The target is an HMA domain-containing protein from Ornithinibacillus halophilus: MAHCILTRKMTLFIKQGGKKMKETTIFVKEAVEELSIQKIEKTLMDQDGIERVLIDTDDGEIKIHYNEKHINHEQLIVVLEERGFHLN

The starting antibody Fv, with VH and VL each numbered sequentially, is: VH: EVQLQQSGPELVKPGASVKMSCKASGYTFTSKFMHWVKQKPGQGLEWIGYIDPENGNIKYNEKFKGKATLTSDKSSSTAYMELSSLASEDSAVYYCARVTKSNGFDYWGQGTLVTVSA VL: NIMMTQSPSSLAVSAGEKVTMSCKSSQSLLYSRIQKDLLAWYQQKPGQSPKLLIYWASNRESGVPDRFTGSGSGTDFTLTISSVQAEDLAVYYCHQSYTLPTFGGGTKLEIK

The predicted pose of the binder on its target:
Amino acid sequence: MAHCILTRKMTLFIKQGGKKMKETTIFVKEAVEELSIQKIEKTLMDQDGIERVLIDTDDGEIKIHYNEKHINHEQLIVVLEERGFHLN
Amino acid sequence: EVQLQQSGPELVKPGASVKMSCKASGYTFTSKFMHWVKQKPGQGLEWIGYIDPENGNIKYNEKFKGKATLTSDKSSSTAYMELSSLASEDSAVYYCARVTKSNGFDYWGQGTLVTVSA
Amino acid sequence: NIMMTQSPSSLAVSAGEKVTMSCKSSQSLLYSRIQKDLLAWYQQKPGQSPKLLIYWASNRESGVPDRFTGSGSGTDFTLTISSVQAEDLAVYYCHQSYTLPTFGGGTKLEIK
Repeated sequence: MAHCILTRKMTLFIKQGGKKMKETTIFVKEAVEELSIQKIEKTLMDQDGIERVLIDTDDGEIKIHYNEKHINHEQLIVVLEERGFHLN
Repeated sequence: EVQLQQSGPELVKPGASVKMSCKASGYTFTSKFMHWVKQKPGQGLEWIGYIDPENGNIKYNEKFKGKATLTSDKSSSTAYMELSSLASEDSAVYYCARVTKSNGFDYWGQGTLVTVSA
Repeated sequence: NIMMTQSPSSLAVSAGEKVTMSCKSSQSLLYSRIQKDLLAWYQQKPGQSPKLLIYWASNRESGVPDRFTGSGSGTDFTLTISSVQAEDLAVYYCHQSYTLPTFGGGTKLEIK
């Protein structure tokens, strides 16, 4: 049986930073539109402790690499919702 | 080091307006909402409203609509509040406060004292 | 609008004693998406601006001494100071951010 590889469009945003990071995943409804992707990237990358943001523009999956001493998963949810984004 | 530096005290007459400032430093100004809080002498805290410095979006406590006007200037990292049609009830200390990503106000300005005297 | 009720309005204790104070909200503050109560505690010393002590009901802000403990959930919250010190003379406010922010009326702590 041939493996079917689902092709996702991934956008990577990188900030200078730390060595060991945690990873979390948040689905954002708006992360499939170019203008909204730019706003999401700015919102997340403006936070202390964010090293890397990977956005799958097909389904709005956002993988975030972060330093837990500066920010955590629950705070990332708060930040995104404060800016009006809808999380799944 | 995060700092919120507010403008100095104001002594004004009834019916006048005053515009106070809150200059932010030590963080990306547009990354966090700026809130304003009123405290009458010897009394508790009352929320006035917030501004999103990124896009200028504002939310007011209904009690302060028409009384307070919030603005900000990205280039100077400064938030402003104007109080209009001042009356004795408006005599208070007014604080700016930054909201944290944990929903609290983690940094406050030193306060601007407004005194309305006939 | 969510009403916040603090009690007592004031209290006085000796240094070293344990203090508890109450904050009650008219609605649950539990935000299910993050499983946190959107309740904060502030300390305001005489002549100073408020200082954040506790966020999400029980999380101490960086630099806050461990004698300060927040507890409770839903509509009932408590701030505890395990061994009160002279510098703890202040008014303590609770604050909800589940909706548009509102504050409790404050609890004034005096040291005998």

None of these binders has been made or tested, so every structure and every effect on binding is a computed prediction.

## Methionine at VL 33

What happens on changing VL arginine 33, in CDR-L1, to methionine? The design is predicted to bind far more weakly, and the starting Fv remains the parent.

VL Arg33 forms a salt bridge with target Glu81, hydrogen-bonds to the backbone of target Leu87, and lies against that leucine and Ile77. Methionine offers a long, flexible chain but neither the charge nor the hydrogen-bond donors. The variant cannot be placed reliably on the target, so the loss of those polar links is only a likely cause.

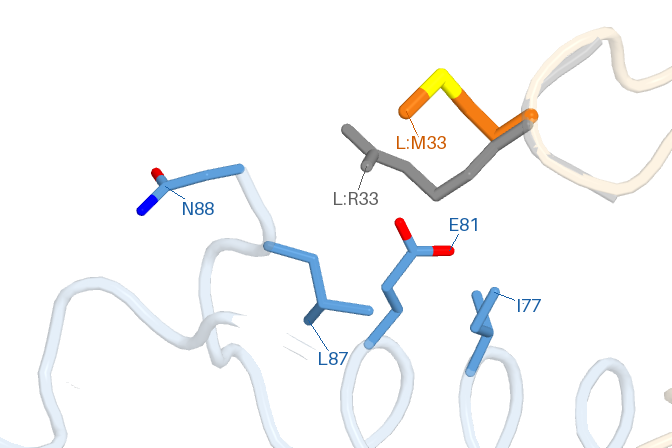
VL arginine 33 to methionine, overlaid on the parent's pose near target Ile77, Glu81 and Leu87, with the old side chain gray, the new one orange and target residues blue. These views use one predicted model apiece and draw its polar contacts as dashes; the discussion ignores those that don't recur across predictions.

## Tyrosine at VH 102

How does the Fv respond to changing VH serine 102, in CDR-H3, to tyrosine? The substitution is expected to reduce affinity sharply and is dropped.

The small serine hydrogen-bonds to target Gln75, on a helix. Tyrosine also has a hydroxyl, but carries it at the far end of a bulky ring. The loop in this parent may not accommodate that bulk, although the modelled complex is too uncertain to tell.

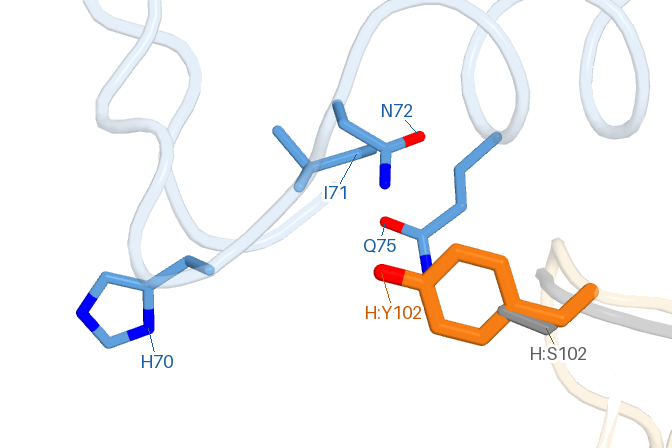
VH serine 102 to tyrosine, overlaid on the parent's pose near target Asn72 and Gln75.

## Leucine at VH 102

What about VH serine 102 to leucine? This design is far inferior by the score, and the parent stands.

Leucine cannot make serine's hydrogen bond to target Gln75, and no dependable binding mode emerges. With both an aromatic and an aliphatic replacement faring poorly, this version of CDR-H3 seems to have trouble with a larger residue here.

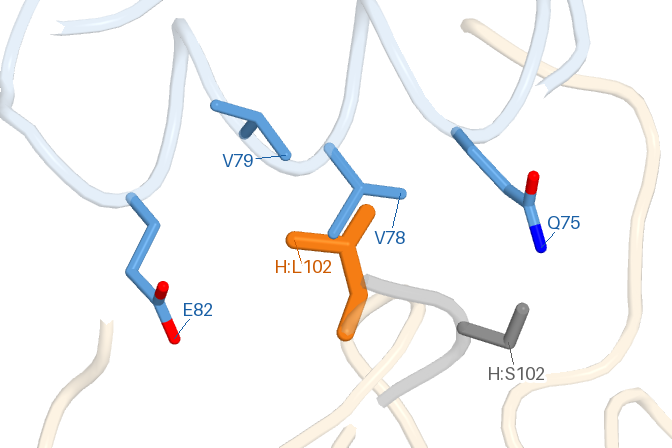
VH serine 102 to leucine, overlaid on the parent's pose near target Gln75, Val78 and Val79.

## Leucine at VL 33

What follows from changing VL arginine 33 to leucine? It is expected to hurt badly, so arginine stays.

Leucine might seem a natural partner for target Ile77 and Leu87, but like methionine it leaves the design without a well-defined position. Together the two results suggest that hydrophobic contact alone cannot replace the bonds to target Glu81 and the Leu87 backbone.

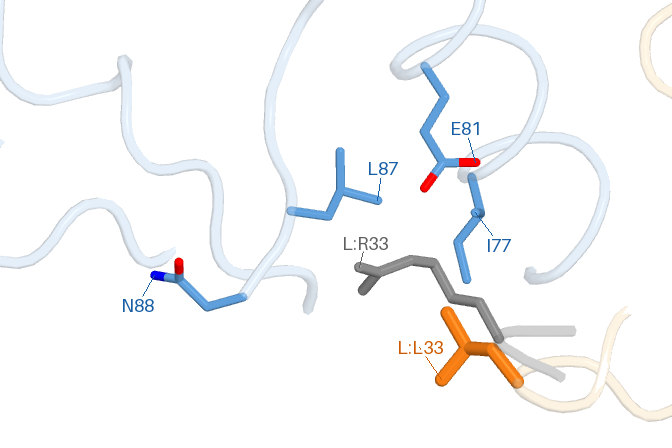
VL arginine 33 to leucine, overlaid on the parent's pose near target Ile77, Glu81 and Leu87.

## Serine at VH 101

What is the effect of VH lysine 101 to serine, in CDR-H3? The design is predicted to bind much more tightly and becomes the parent.

The lysine hydrogen-bonds to the backbone of target His70 and rests against Ile71 and Gln75. Serine keeps only the Gln75 contact, so the contacts themselves do not explain the gain. Perhaps the long, charged side chain is costly to fit here, and a short one lets the loop settle.

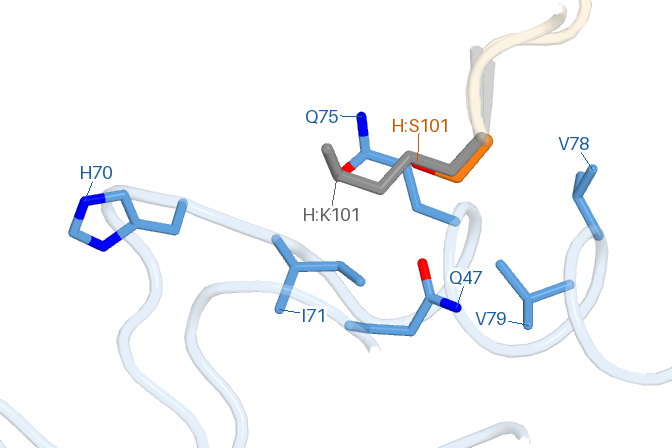
VH lysine 101 to serine, with target His70, Ile71 and Gln75.

## Leucine at VH 54

Does changing VH glutamate 54, in CDR-H2, to leucine make a difference? Predicted affinity is essentially unchanged, and the parent keeps its glutamate.

The salt bridge to target Lys42 disappears, but leucine still touches that residue and also reaches target Arg83. Both have long hydrocarbon stems that suit a nonpolar neighbor. Meanwhile, VH Thr30 gains a hydrogen bond to target Asp46, and the VH Ser31 backbone gains one to target Gln47. The gains and the loss appear to cancel.

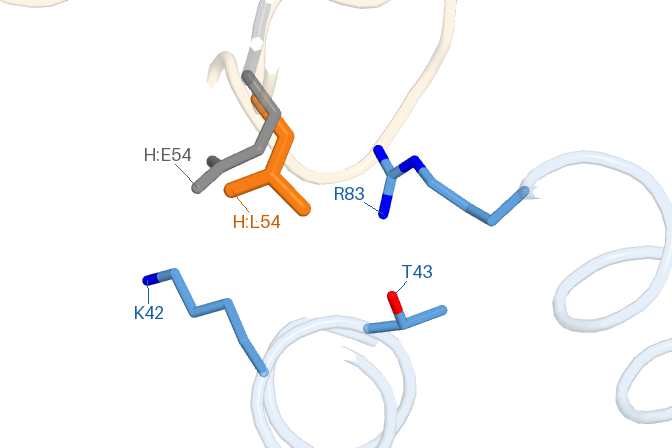
VH glutamate 54 to leucine, with target Lys42, Thr43 and Arg83.

## Tyrosine at VH 102 beside Ser101

With serine now at VH 101, what does VH serine 102 to tyrosine do? This time it is expected to enhance affinity, and the design becomes the parent.

The tyrosine gives up serine's hydrogen bond and lies against target Gln75, while VH Ser101 takes over hydrogen bonding to that glutamine. The earlier tyrosine design differs only in having VH Lys101, so the value of the ring depends on its neighbor. The smaller serine plausibly makes room for it while supplying the polar partner.

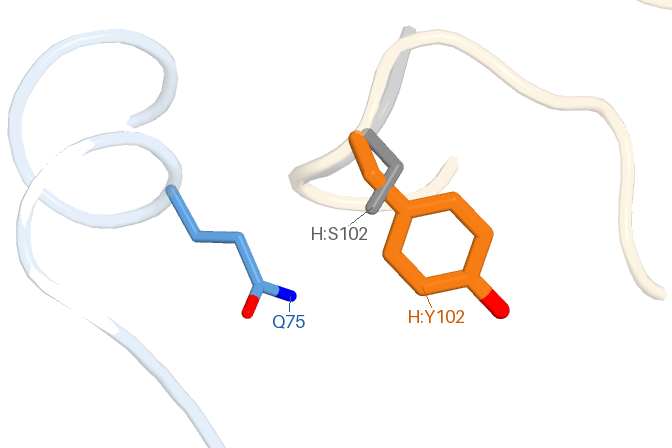
VH serine 102 to tyrosine, with target Gln75.

## Tyrosine at VL 36

How does VL lysine 36 to tyrosine, in CDR-L1, compare with the parent? It is predicted to bind more weakly and is set aside.

The lysine only grazes target Glu74, whereas tyrosine makes fuller contact. However, the substitution removes a positive charge near an acidic residue. Electrostatic attraction acts without close contact, and here it may be worth more than the added surface.

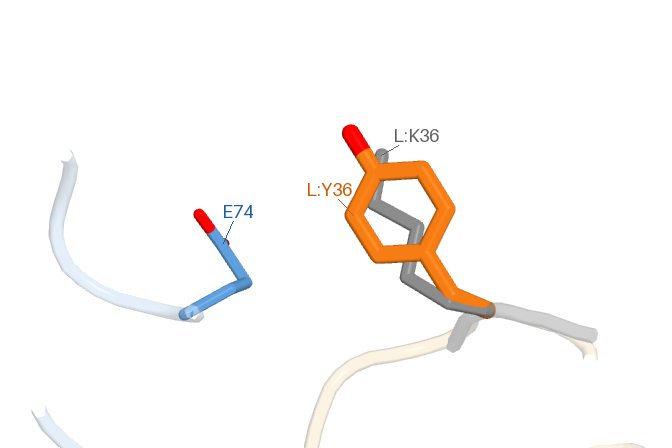
VL lysine 36 to tyrosine, with target Glu74.

## Substitutions at VH 33, 103 and 105

What comes of combining VH phenylalanine 33 to serine, asparagine 103 to glutamine and phenylalanine 105 to isoleucine? The combination is expected to reduce affinity greatly, and none of it is kept.

In CDR-H1, VH Phe33 covers target Glu82 and Arg83, while serine makes no lasting contact. In CDR-H3, VH Gln103 retains the contact with target Val78 and adds a hydrogen bond to Glu82, and neither residue at VH 105 steadily engages the target. A few contacts appear elsewhere, but VL Arg33 loses its hydrogen bonds to the backbone of target Leu87 and Asn88. The missing VH 33 ring is a reasonable suspect, though the three effects cannot be separated.

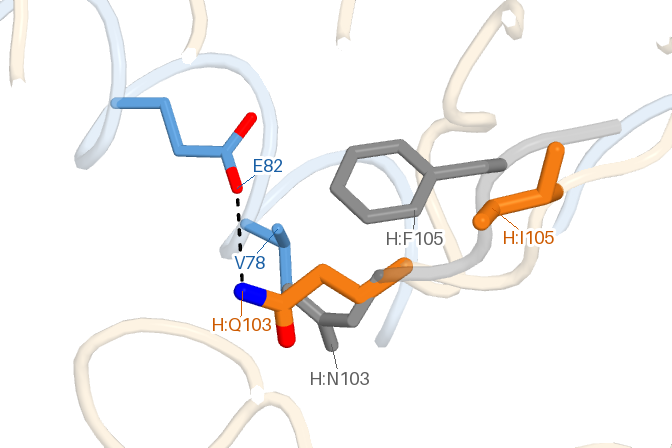
VH asparagine 103 to glutamine and phenylalanine 105 to isoleucine, with target Val78 and Glu82.

## Asparagine at VH 33

What if the only change is VH phenylalanine 33 to asparagine? The result is inferior by the score, so phenylalanine remains.

Asparagine hydrogen-bonds to target Arg83 and the Glu82 backbone, and the VH Ser31 backbone gains a bond to Arg83. In exchange, the ring's broad contact is gone, VH Asp52 lies less closely against Arg83, and VH Glu54 loses its salt bridge to target Lys42. New hydrogen bonds must replace bonds to water, so they may repay less than a ring covering the stems of these charged residues.

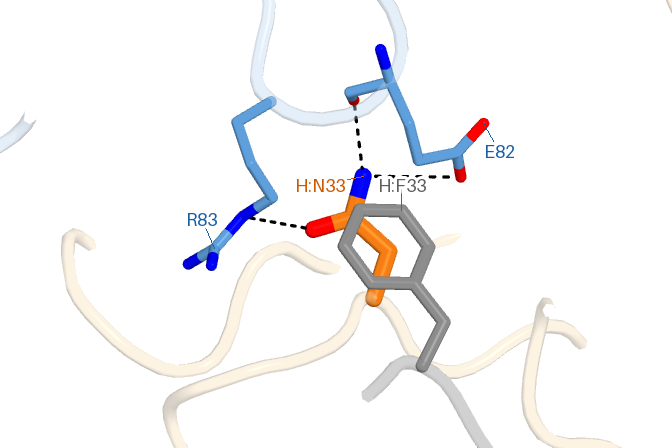
VH phenylalanine 33 to asparagine, with target Glu82 and Arg83.

## Substitutions at VH 99, VH 102 and VL 34

How do VH valine 99 to isoleucine, VH tyrosine 102 to histidine and VL isoleucine 34 to methionine fare together? They are expected to hurt severely, and the parent is retained.

In the parent, VH Val99 in CDR-H3 just brushes target Glu82, VH Tyr102 rests on target Gln75, and VL Ile34 in CDR-L1 fits against target Glu74 and Ile77. Histidine shrinks the ring, and methionine replaces a compact, branched shape with a flexible one. Without a trustworthy model of the complex, the cause stays open.

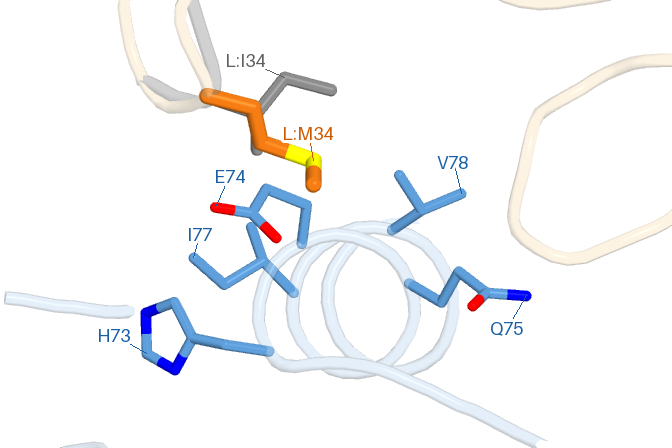
VL isoleucine 34 to methionine, overlaid on the parent's pose near target Glu74, Ile77 and Val78.

## Substitutions at VH 32, 54 and 99

What is the joint effect of VH lysine 32 to arginine, glutamate 54 to leucine and valine 99 to leucine? The design is predicted to bind more tightly, and all three pass into the new parent.

In CDR-H1, VH Lys32 has only marginal contact with target Gln47 and Arg83, whereas arginine forms a salt bridge with target Glu82. VH Leu54 again trades its predecessor's salt bridge for contact with target Lys42 and Arg83, and the hydrogen bonds from VH Thr30 and Ser31 to target Asp46 and Gln47 return. VH Thr28 also meets Asp46, VH Leu99 has no persistent target contact, and VL Tyr31 loses some contact with target Glu81.

Since VH Leu54 alone was neutral in an earlier parent, the new salt bridge is an appealing explanation, but no design tests it separately.

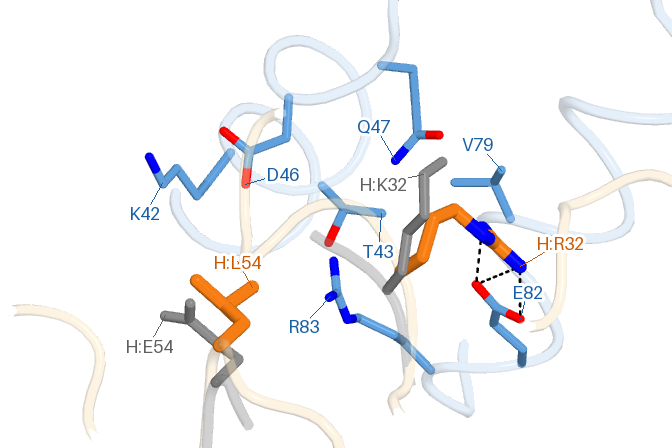
VH glutamate 54 to leucine and lysine 32 to arginine, with target Lys42, Asp46, Gln47, Glu82 and Arg83.

## Substitutions at VH 52, VH 102 and VL 36

What results from VH aspartate 52 to asparagine, VH tyrosine 102 to arginine and VL lysine 36 to arginine? The design is far inferior by the score and is discarded.

Asparagine removes the charge with which VH Asp52, in CDR-H2, pairs with target Arg83. VH 102 loses the ring lying on target Gln75, while VL 36 stays positive near target Glu74. The first two changes look more disruptive, but the binding geometry is too uncertain to assign blame.

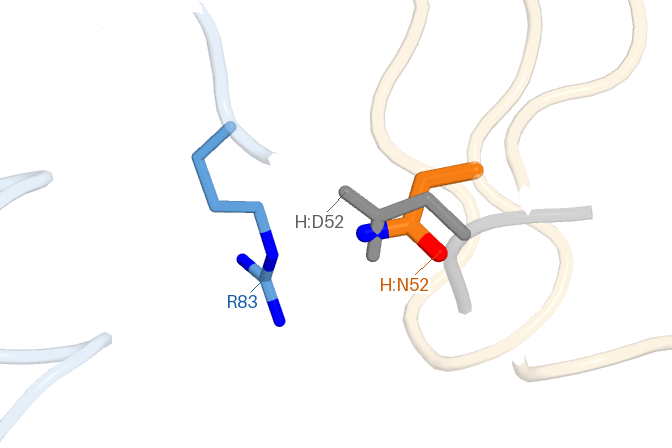
VH aspartate 52 to asparagine, with target Arg83.

## Asparagine at VH 31

What does VH serine 31 to asparagine, in CDR-H1, do? A large drop in affinity is expected, so serine stays.

Serine touches target Asp46 and hydrogen-bonds through its backbone to target Gln47. Asparagine still touches Asp46 and bonds to that residue's backbone, but its own backbone now bonds to target Arg83. VH Thr28 and Thr30 lose their interactions with Asp46, while VL Lys36 gains contact with target Glu74. The larger side chain seems to shift CDR-H1 at its neighbors' expense.

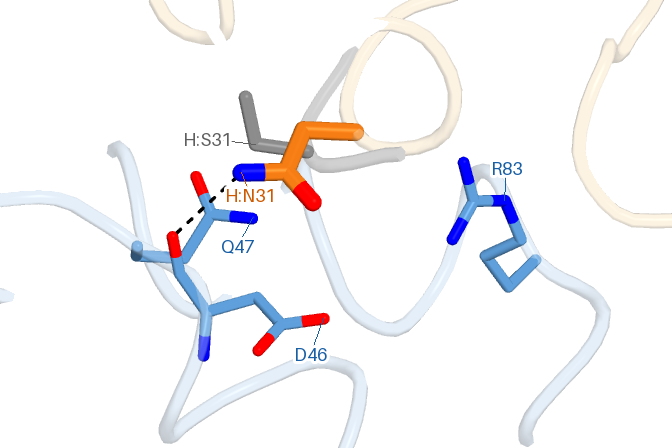
VH serine 31 to asparagine, with target Asp46, Gln47 and Arg83.

## Arginine at VH 54

Where does VH leucine 54 to arginine lead? It is predicted to bind more weakly, and the parent keeps leucine.

Arginine maintains contact with target Lys42 and adds a hydrogen bond to Thr43, but it brings a positive charge close to target Arg83. Repulsion probably outweighs the new bond, which fits the tolerance of this basic patch for both glutamate and leucine.

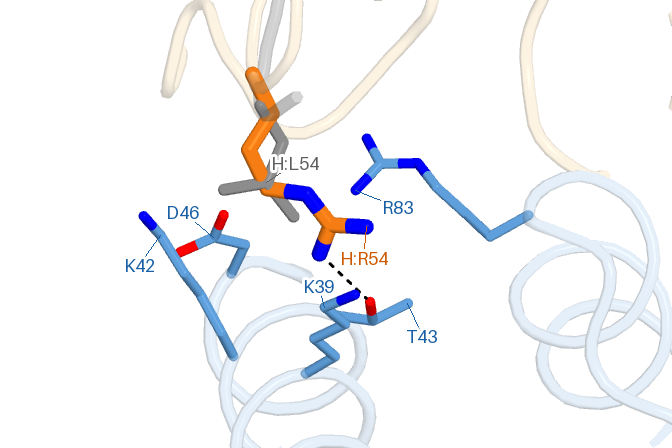
VH leucine 54 to arginine, with target Lys42, Thr43 and Arg83.

## Tryptophan at VL 34

How does the Fv take VL isoleucine 34 to tryptophan? The substitution is expected to hurt greatly and is not adopted.

Isoleucine sits against target Glu74 and Ile77 on the helix surface. The much larger indole may not fit there, although no reliable arrangement of the complex is available to confirm a clash.

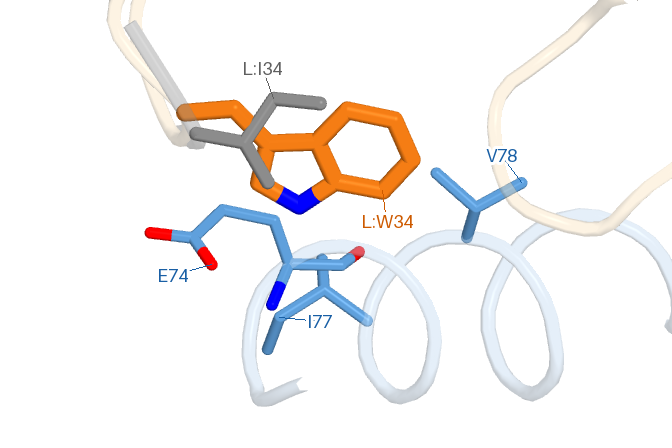
VL isoleucine 34 to tryptophan, overlaid on the parent's pose near target Glu74, Ile77 and Val78.

## What the predictions favor

The best design carries VH Arg32, Leu54, Leu99, Ser101 and Tyr102 with an unchanged VL. It has a confidently modelled interface and is predicted to bind far more tightly than the starting Fv.

Its sequence is: VH: EVQLQQSGPELVKPGASVKMSCKASGYTFTSRFMHWVKQKPGQGLEWIGYIDPLNGNIKYNEKFKGKATLTSDKSSSTAYMELSSLASEDSAVYYCARLTSYNGFDYWGQGTLVTVSA VL: NIMMTQSPSSLAVSAGEKVTMSCKSSQSLLYSRIQKDLLAWYQQKPGQSPKLLIYWASNRESGVPDRFTGSGSGTDFTLTISSVQAEDLAVYYCHQSYTLPTFGGGTKLEIK

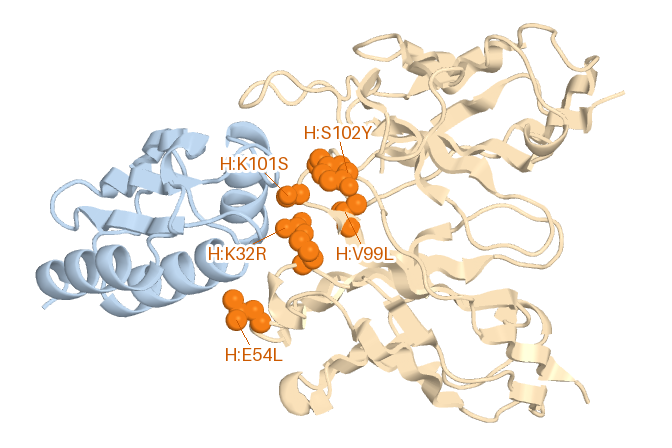
The final complex, with the target pale blue, the binder pale orange and side chains that differ from the start as orange spheres.

The predictions favor matching the charges along the target's helical face. VL Arg33 pairs with target Glu81 and also bonds to the Leu87 backbone, and neither methionine nor leucine can stand in for it. VH Arg32 pairs with target Glu82 and VH Asp52 with target Arg83, though neither was changed alone. Lysine is preferred to tyrosine at VL 36, near target Glu74, while VH 54 accepts an acidic or nonpolar residue beside target Lys42 and Arg83.

Shape matters as well. The models favor an aromatic ring at VH 33 over target Glu82 and Arg83, a compact isoleucine at VL 34 against target Glu74 and Ile77, and a small serine at VH 31 by target Asp46 and Gln47. At target Gln75, they favor a small hydrogen-bonding residue at VH 101 together with tyrosine at VH 102.

They argue against positive charge at VH 54, added bulk at VH 31 or VL 34, and a large residue at VH 102 while lysine occupies VH 101. An extra hydrogen bond is a poor trade, by these predictions, when it costs a well-placed ring or disturbs neighboring contacts.